Biochemist: The target is the DNA-binding protein HU-alpha from Pseudomonas: MNKKQLINDIAKRAEMTRVEAGFVLNEFLDAVASALIAGERISLVGFGQFTVNHVPKRQGRNPQTGKKITIAARNKPVFKPGKKLKEAVR

The starting design is a 93-residue minibinder: DSSSAIAVVVLALAGLMFQGPDDPEAIREAAEQLAKALGMPVEEVEEGLKEIKTIKQAAQLFIKLARALRRGGGKEELRRLFREFMRELRRRR

The two are predicted to dock like this:
């Protein structure tokens, strides 16, 4: 299912136009992204949590050369499913 | 700030749409978040949200408030739009 297909499904379920459904979906995605950029967590009760994990700097090796390389620290956006969602898809 | 306000309003109403507009826990949670963004008493927001009976109605409120925020609307405009929306829902009963 791609974004266009999801928009169509939302429009049918909520009895709205595809334009309106697209606006709703886009605003939700933007709100999630903006909150995570600001260092906030998003908890949707009964569904799950959007958060950011910090992955620390570490050492690795170039598999071609064997040389040591430093793998930079980074922030990783993650989704942590809630209990109800996990049980629903088991 | 206004970025934070947009996120709060959007996520509160999306939560209501996903969990169901007639779920008491969903209504309470959305009301607590939305009241902060609107500068309204939680009890007033909660009573207003109880007038929403369908996902379509929740989506209509979502669209109205989010568009106002995108135009640079402040708390006074959001409160007016929220109260007008709820008044309209009550008339149609």
């Amino acid at each position: 299912m791609n974004k266009k297909q999801l928009i169509n499904d939302i429009a049918k379920r909520a009895e709205m136009t595809r334009v309106e459904a697209g606006f709703v979906l886009n605003e939700f995605l933007d709100a999630v992204a903006s909150a995570l950029i600001a260092g906030e967590r998003i908890s949707l009760v009964g569904f799950g949590q959007f958060t950011v994990n910090h992955v620390p700097k570490r050492q690795g090796r170039n598999p071609q050369t064997g040389k040591k390389i430093t793998i930079a620290a980074r922030n990783k956006p993650v989704f942590k499913p809630g209990k109800k969602l996990k049980e629903a898809v088991r | 700030d206004s970025s934070s306000a947009i996120a709060v309003v959007v996520l509160a109403l999306a939560g209501l749409m996903f969990q169901g507009p007639d779920d008491p826990e969903a209504i309470r949670e959305a009301a607590e978040q939305l009241a902060k963004a609107l500068g309204m008493p939680v009890e007033e927001v909660e009573e207003g949200l109880k007038e929403i009976k369908t996902i379509k109605q929740a989506a209509q409120l979502f669209i109205k408030l989010a568009r106002a925020l995108r135009r640079g609307g402040g708390k006074e405009e959001l409160r007016r739009l929220f109260r007008e929306f709820m008044r309209e829902l009550r008339r149609r009963r």

Structural biologist: None of these binders has been made or tested, so every structure and binding effect is a prediction.

Biochemist: The first step puts L11V, R67G and R70Y into the binder. Is that an upgrade?

Structural biologist: No, a predicted downgrade. In the starting design, L11 on binder helix 1 rests against target F28, A31 and I42. On helix 4, R67 lies against target F23, and R70 forms salt bridges with target E27 and D30. The mutations shrink two side chains and remove two positive charges, any of which could hurt, but the variant can't be placed reliably on the target. The starting design remains the current lead.

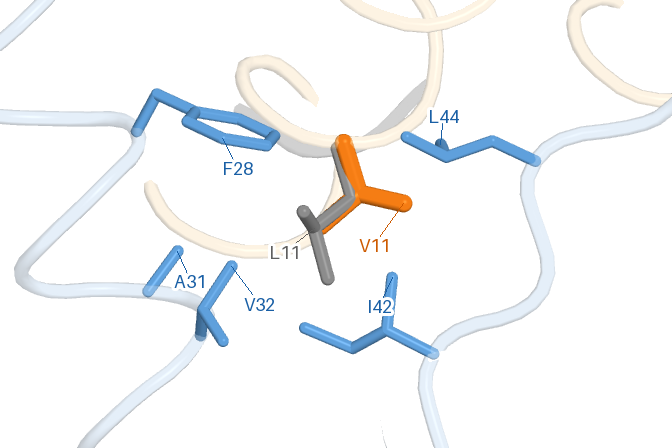
Binder mutation L11V near target F28, A31 and I42, with the old side chain gray, the new one orange and target residues blue. Only one of the repeated predictions is pictured each time, with dashes for its possible hydrogen bonds; the discussion ignores those that don't recur across predictions.

Biochemist: Where does a variant with Q19W and R70F land relative to the current lead?

Structural biologist: Below it, as modelled. Binder Q19, on helix 1, touches V45 in a target loop. Tryptophan may be too bulky there, and phenylalanine can't replace the salt bridges of binder R70. With no trustworthy arrangement for this complex, both explanations are guesses. Neither mutation is kept.

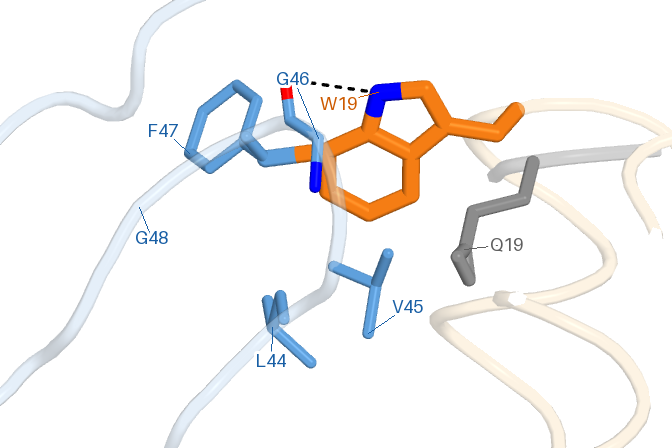
Binder mutation Q19W beside target L44, V45 and F47.

Biochemist: Would you label I55L a gain, a loss or neutral for binding?

Structural biologist: A predicted gain. The isoleucine on binder helix 4 contacts target A14, while leucine reaches target R13 as well. Elsewhere, binder F18 picks up target G46, and binder M17 loses target V24. Leucine's shape may fit better, and it generally suits helices better than isoleucine. I55L joins the current lead.

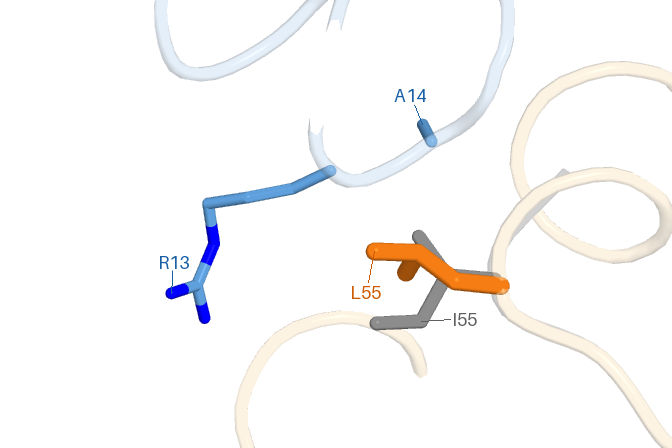
Binder mutation I55L next to target R13 and A14.

Biochemist: Where does the design stand after adding I6R, G15Q and F62M?

Structural biologist: Ahead of the current lead, by prediction. On binder helix 1, I6 only grazes target E27, whereas R6 forms salt bridges with both E27 and D30. Binder G15 has no stable contact, but Q15 lies against target L44 and V45 and hydrogen-bonds to the V45 backbone. On helix 4, M62 keeps the phenylalanine's contact with target V24 and gives up E27, which binder A66 now touches. Binder E29 loses target V45, and L55 loses target R13. The new polar contacts plausibly help, though this step can't divide the credit. All three mutations carry forward.

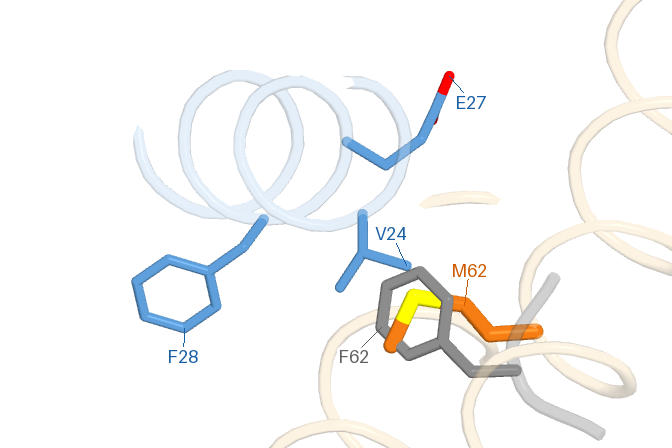
Binder mutation F62M among target V24, E27 and F28.

Biochemist: Quick question: do P41S and K56R make it bind better?

Structural biologist: Yes, predicted binding goes up. Binder position 41 is in a loop and has no lasting target contact either way. On helix 4, K56 merely brushes target A14, E15 and M16, while R56 settles against M16 and E20 and forms a salt bridge with E20. Binder Q60 also gains a hydrogen bond to that glutamate. Arginine's longer reach and broad charged tip are a likely explanation, although the loop change could contribute. Both enter the current lead.

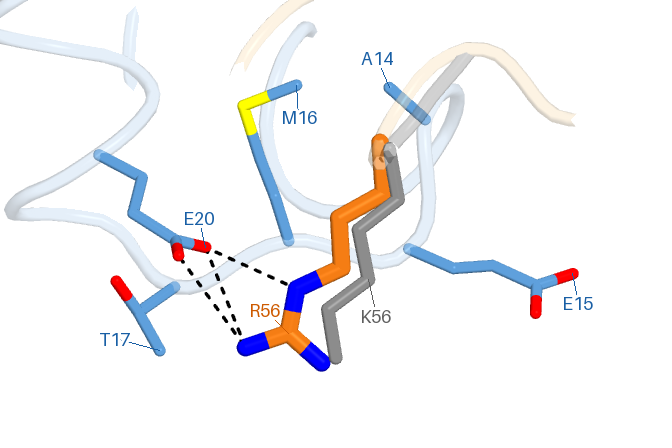
Binder mutation K56R facing target E15, M16 and E20.

Biochemist: What do R6A and R56K do to affinity?

Structural biologist: They are expected to lower it. Binder A6 loses the salt bridges to target E27 and D30. K56 only skims target A14 and E15, and target E20 loses both its salt bridge and its hydrogen bond from binder Q60. Lysine keeps the charge, so charge alone seems insufficient to hold those contacts. The two mutations' costs can't be separated, and both arginines stay.

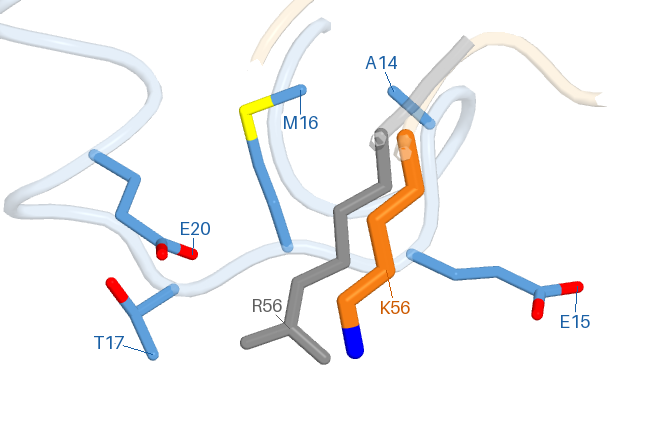
Binder mutation R56K near target A14, E15, M16 and E20.

Biochemist: Is I63P with A66S an upgrade?

Structural biologist: No, a large predicted downgrade. Binder I63 spans target E20, F23 and V24, but proline retains only F23. Binder S66 hydrogen-bonds to target E27, where alanine simply packs. Binder R56 turns to the backbone of target E15, losing its M16 contact and E20 salt bridge, and the Q60 hydrogen bond goes too. Proline lacks the backbone NH that a helix relies on, so it may distort helix 4. The current lead is unchanged.

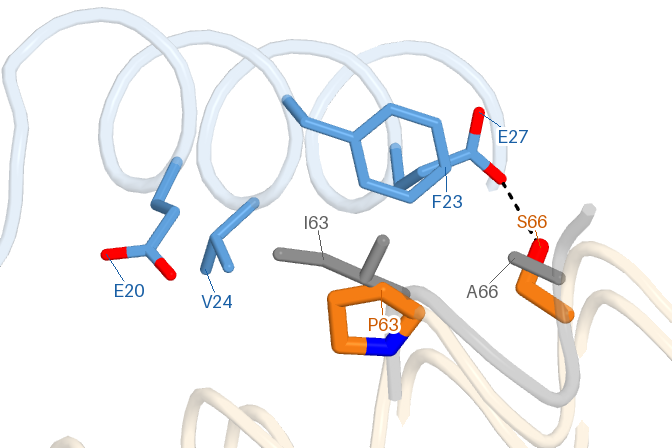
Binder mutations I63P and A66S opposite target E20, F23, V24 and E27.

Biochemist: Where does the combination of V10I, R56I and Q60R land?

Structural biologist: Far below the current lead in the predictions. On binder helix 1, I10 touches target E27 and A31 just as valine does. Binder I56 keeps target M16 but loses E20, while R60 forms a salt bridge with E20 in place of glutamine's hydrogen bond. Perhaps the relocated bridge is a poor substitute, or isoleucine crowds position 10, but the contacts don't explain so large a drop. None is retained.

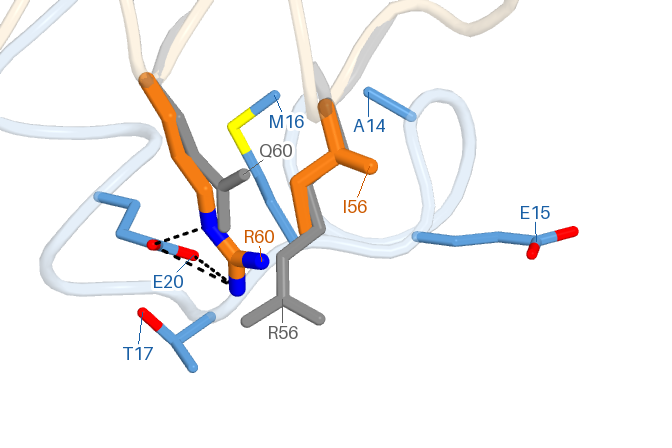
Binder mutations R56I and Q60R beside target M16, T17 and E20.

Biochemist: Gain, loss or neutral for R67M?

Structural biologist: Neutral, as computed. Either side chain at binder position 67 leans on target F23. That suggests the ring uses the hydrocarbon stem of arginine, which methionine can mimic, and that the charge matters little here. The current lead keeps R67.

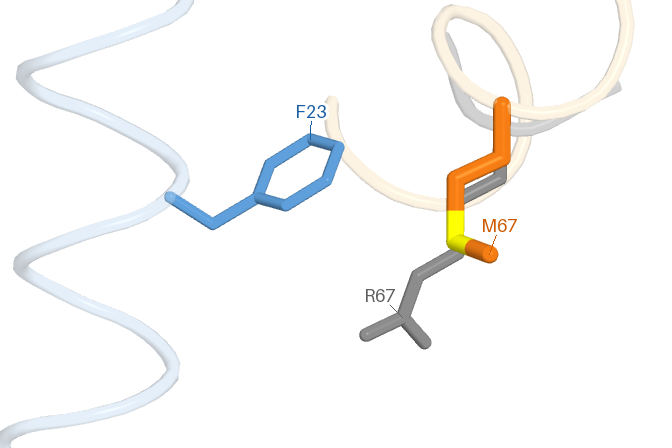
Binder mutation R67M alongside target F23.

Biochemist: Where does A66W stand relative to the current lead?

Structural biologist: Far behind in predicted binding. Binder A66 sits against E27 on a target helix, and the tryptophan variant has no dependable docked position. My inference is that a space suited to a methyl group can't take a large double ring. Alanine stays.

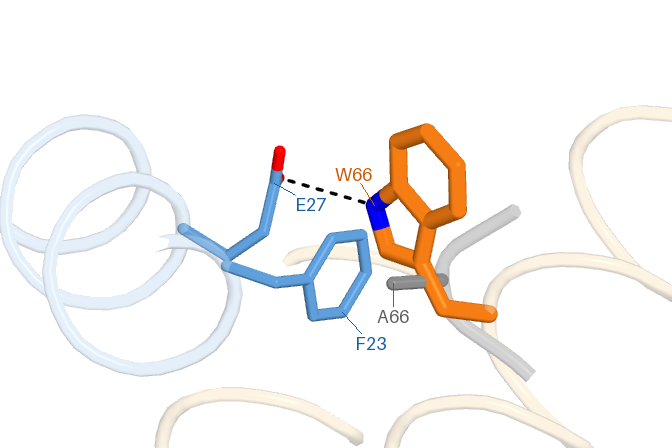
Binder mutation A66W near target F23 and E27.

Biochemist: Do Q60Y, I63S and R67F improve binding?

Structural biologist: No, that variant is predicted to bind much worse. Binder Y60 still hydrogen-bonds to target E20 and also rests against it. But S63 holds only target F23, giving up E20 and V24, and F67 hardly reaches F23. Binder R56 also loses its contact with target M16 and its bridge to E20. As with the proline variant, losing the hydrophobic bulk of I63 is a plausible cause, though neither step isolates it. All three are dropped.

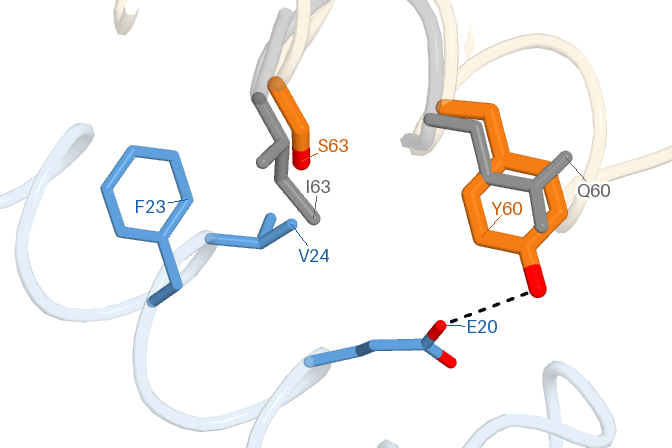
Binder mutations I63S and Q60Y facing target E20, F23 and V24.

Biochemist: What does V10Y do to affinity?

Structural biologist: It sharply lowers the modelled affinity. Binder V10 nestles against target E27 and A31, a helical turn apart. With tyrosine, no convincing complex emerges, so the new contacts are unknown. The ring is probably too large to fit between the two helices, and the current lead keeps valine.

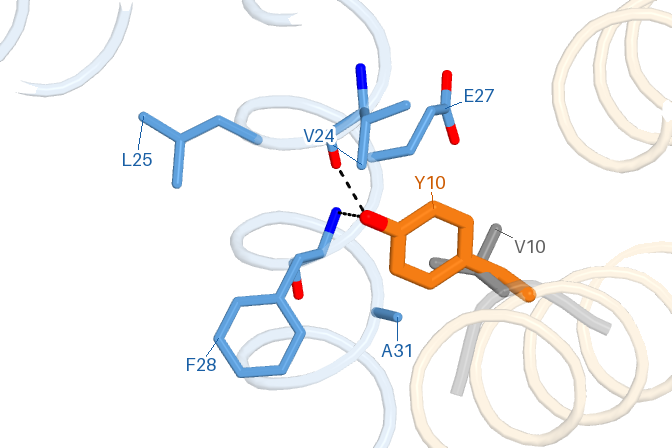
Binder mutation V10Y among target V24, E27, F28 and A31.

Biochemist: Is Q15I an upgrade?

Structural biologist: No, a steep downgrade by prediction. Binder I15 still touches target L44, but loses both the packing against V45 and the hydrogen bond to its backbone. Since this is a single mutation, it points directly to position 15. Although the neighboring target side chains are hydrophobic, their backbone appears to need a polar partner, which glutamine's amide supplies. Q15 stays.

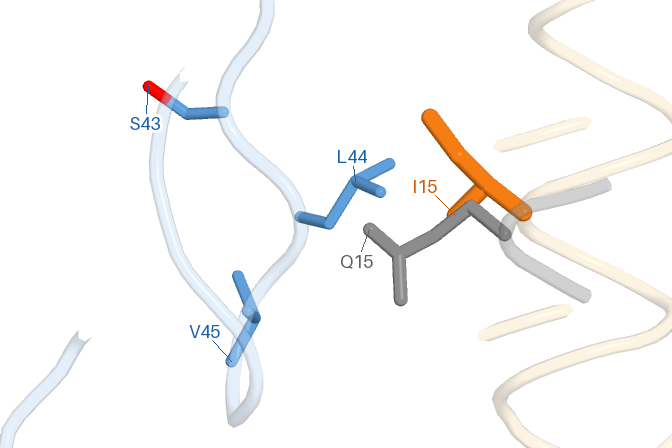
Binder mutation Q15I beside target S43, L44 and V45.

Biochemist: Where does L11V paired with Q15V land?

Structural biologist: Far below the current lead, as modelled. Binder V11 keeps target I42 but no longer reaches F28 or A31, although binder V10 picks up F28. V15 holds only target L44, without the backbone hydrogen bond. Valine looks too short at both sites, but replacing Q15 can be very costly by itself, so the share due to L11V is uncertain. Neither carries forward.

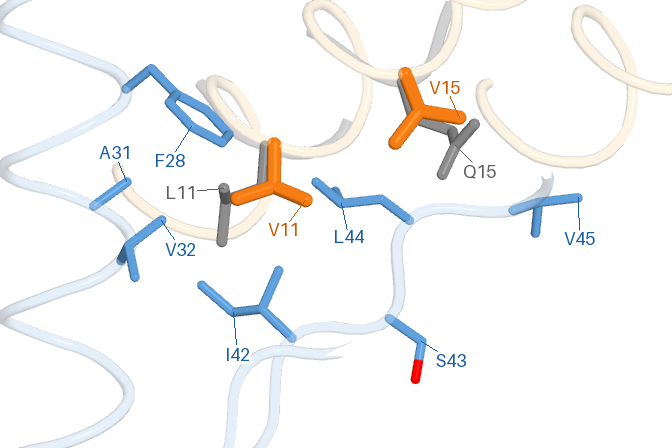
Binder mutations L11V and Q15V near target F28, A31, I42, L44 and V45.

Biochemist: How would you label Q15I together with A59V?

Structural biologist: A large predicted loss. On binder helix 4, V59 contacts target M16 as alanine does. I15 loses target V45 and scarcely meets L44. Binder F18 comes away from target G46 and F47, and R56 from target M16, while R70 adds packing against target E27. Q15I could account for the drop alone, so all I can say of A59V is that it offers no rescue. The current lead holds.

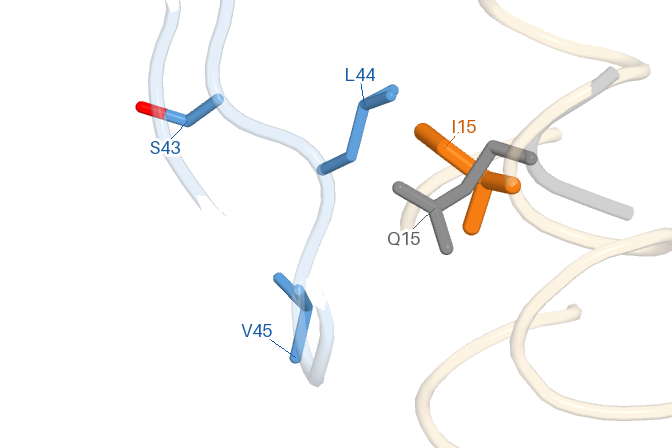
Binder mutation Q15I with target S43, L44 and V45.

Biochemist: Where does F18M stand on binding?

Structural biologist: Level with the current lead, by prediction. On binder helix 1, F18 covers target G46 and F47, whereas methionine touches L44 and F47. One hydrophobic contact seems to substitute for another, and F18 is retained.

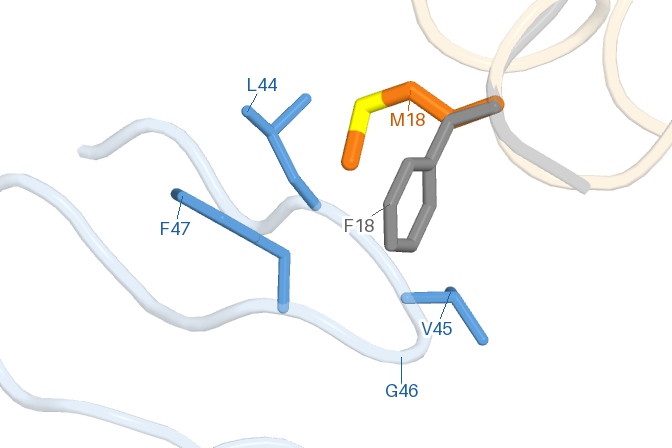
Binder mutation F18M next to target L44, G46 and F47.

Biochemist: Which design comes out best overall?

Structural biologist: The one carrying I6R, G15Q, P41S, I55L, K56R and F62M. It is predicted to bind far better than the start, and its interface is modelled with confidence. Its sequence is: DSSSARAVVVLALAQLMFQGPDDPEAIREAAEQLAKALGMSVEEVEEGLKEIKTLRQAAQLMIKLARALRRGGGKEELRRLFREFMRELRRRR

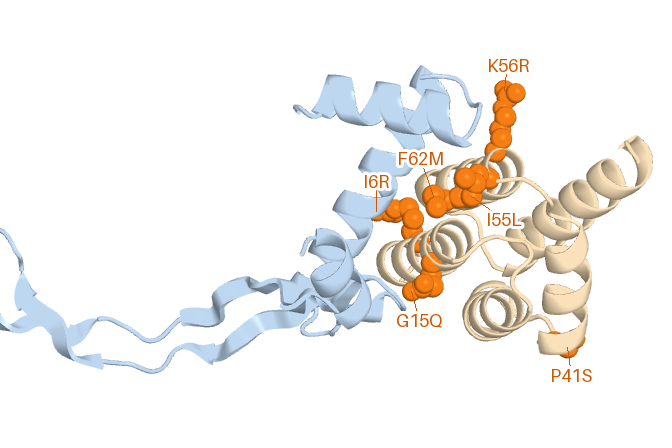
The whole final complex, with the target pale blue, the binder pale orange and side chains that differ from the start as orange spheres.

Biochemist: So what does this target want from a binder?

Structural biologist: The predictions favor a close-fitting hydrophobic face on binder helices 1 and 4, with polar anchors around it. On helix 1, binder A7, V10, L11 and A14 cover the patch around target F28, A31 and I42. On helix 4, L55, A59, M62 and I63 cover target A14, M16, F23 and V24. For anchors, they favor binder R6 and R70 against target E27 and D30, binder R56 and Q60 against target E20, and binder Q15 against the backbone of target V45.

Methionine is tolerated at binder positions 18 and 67. Single mutations argue against large aromatics at 10 and 66, and against trading the amide at 15 for a branched hydrophobic side chain. With less certainty, because the mutations come in groups, the predictions also disfavor shortening L11, putting proline or serine at 63, and replacing the arginines at 6, 56 and 70.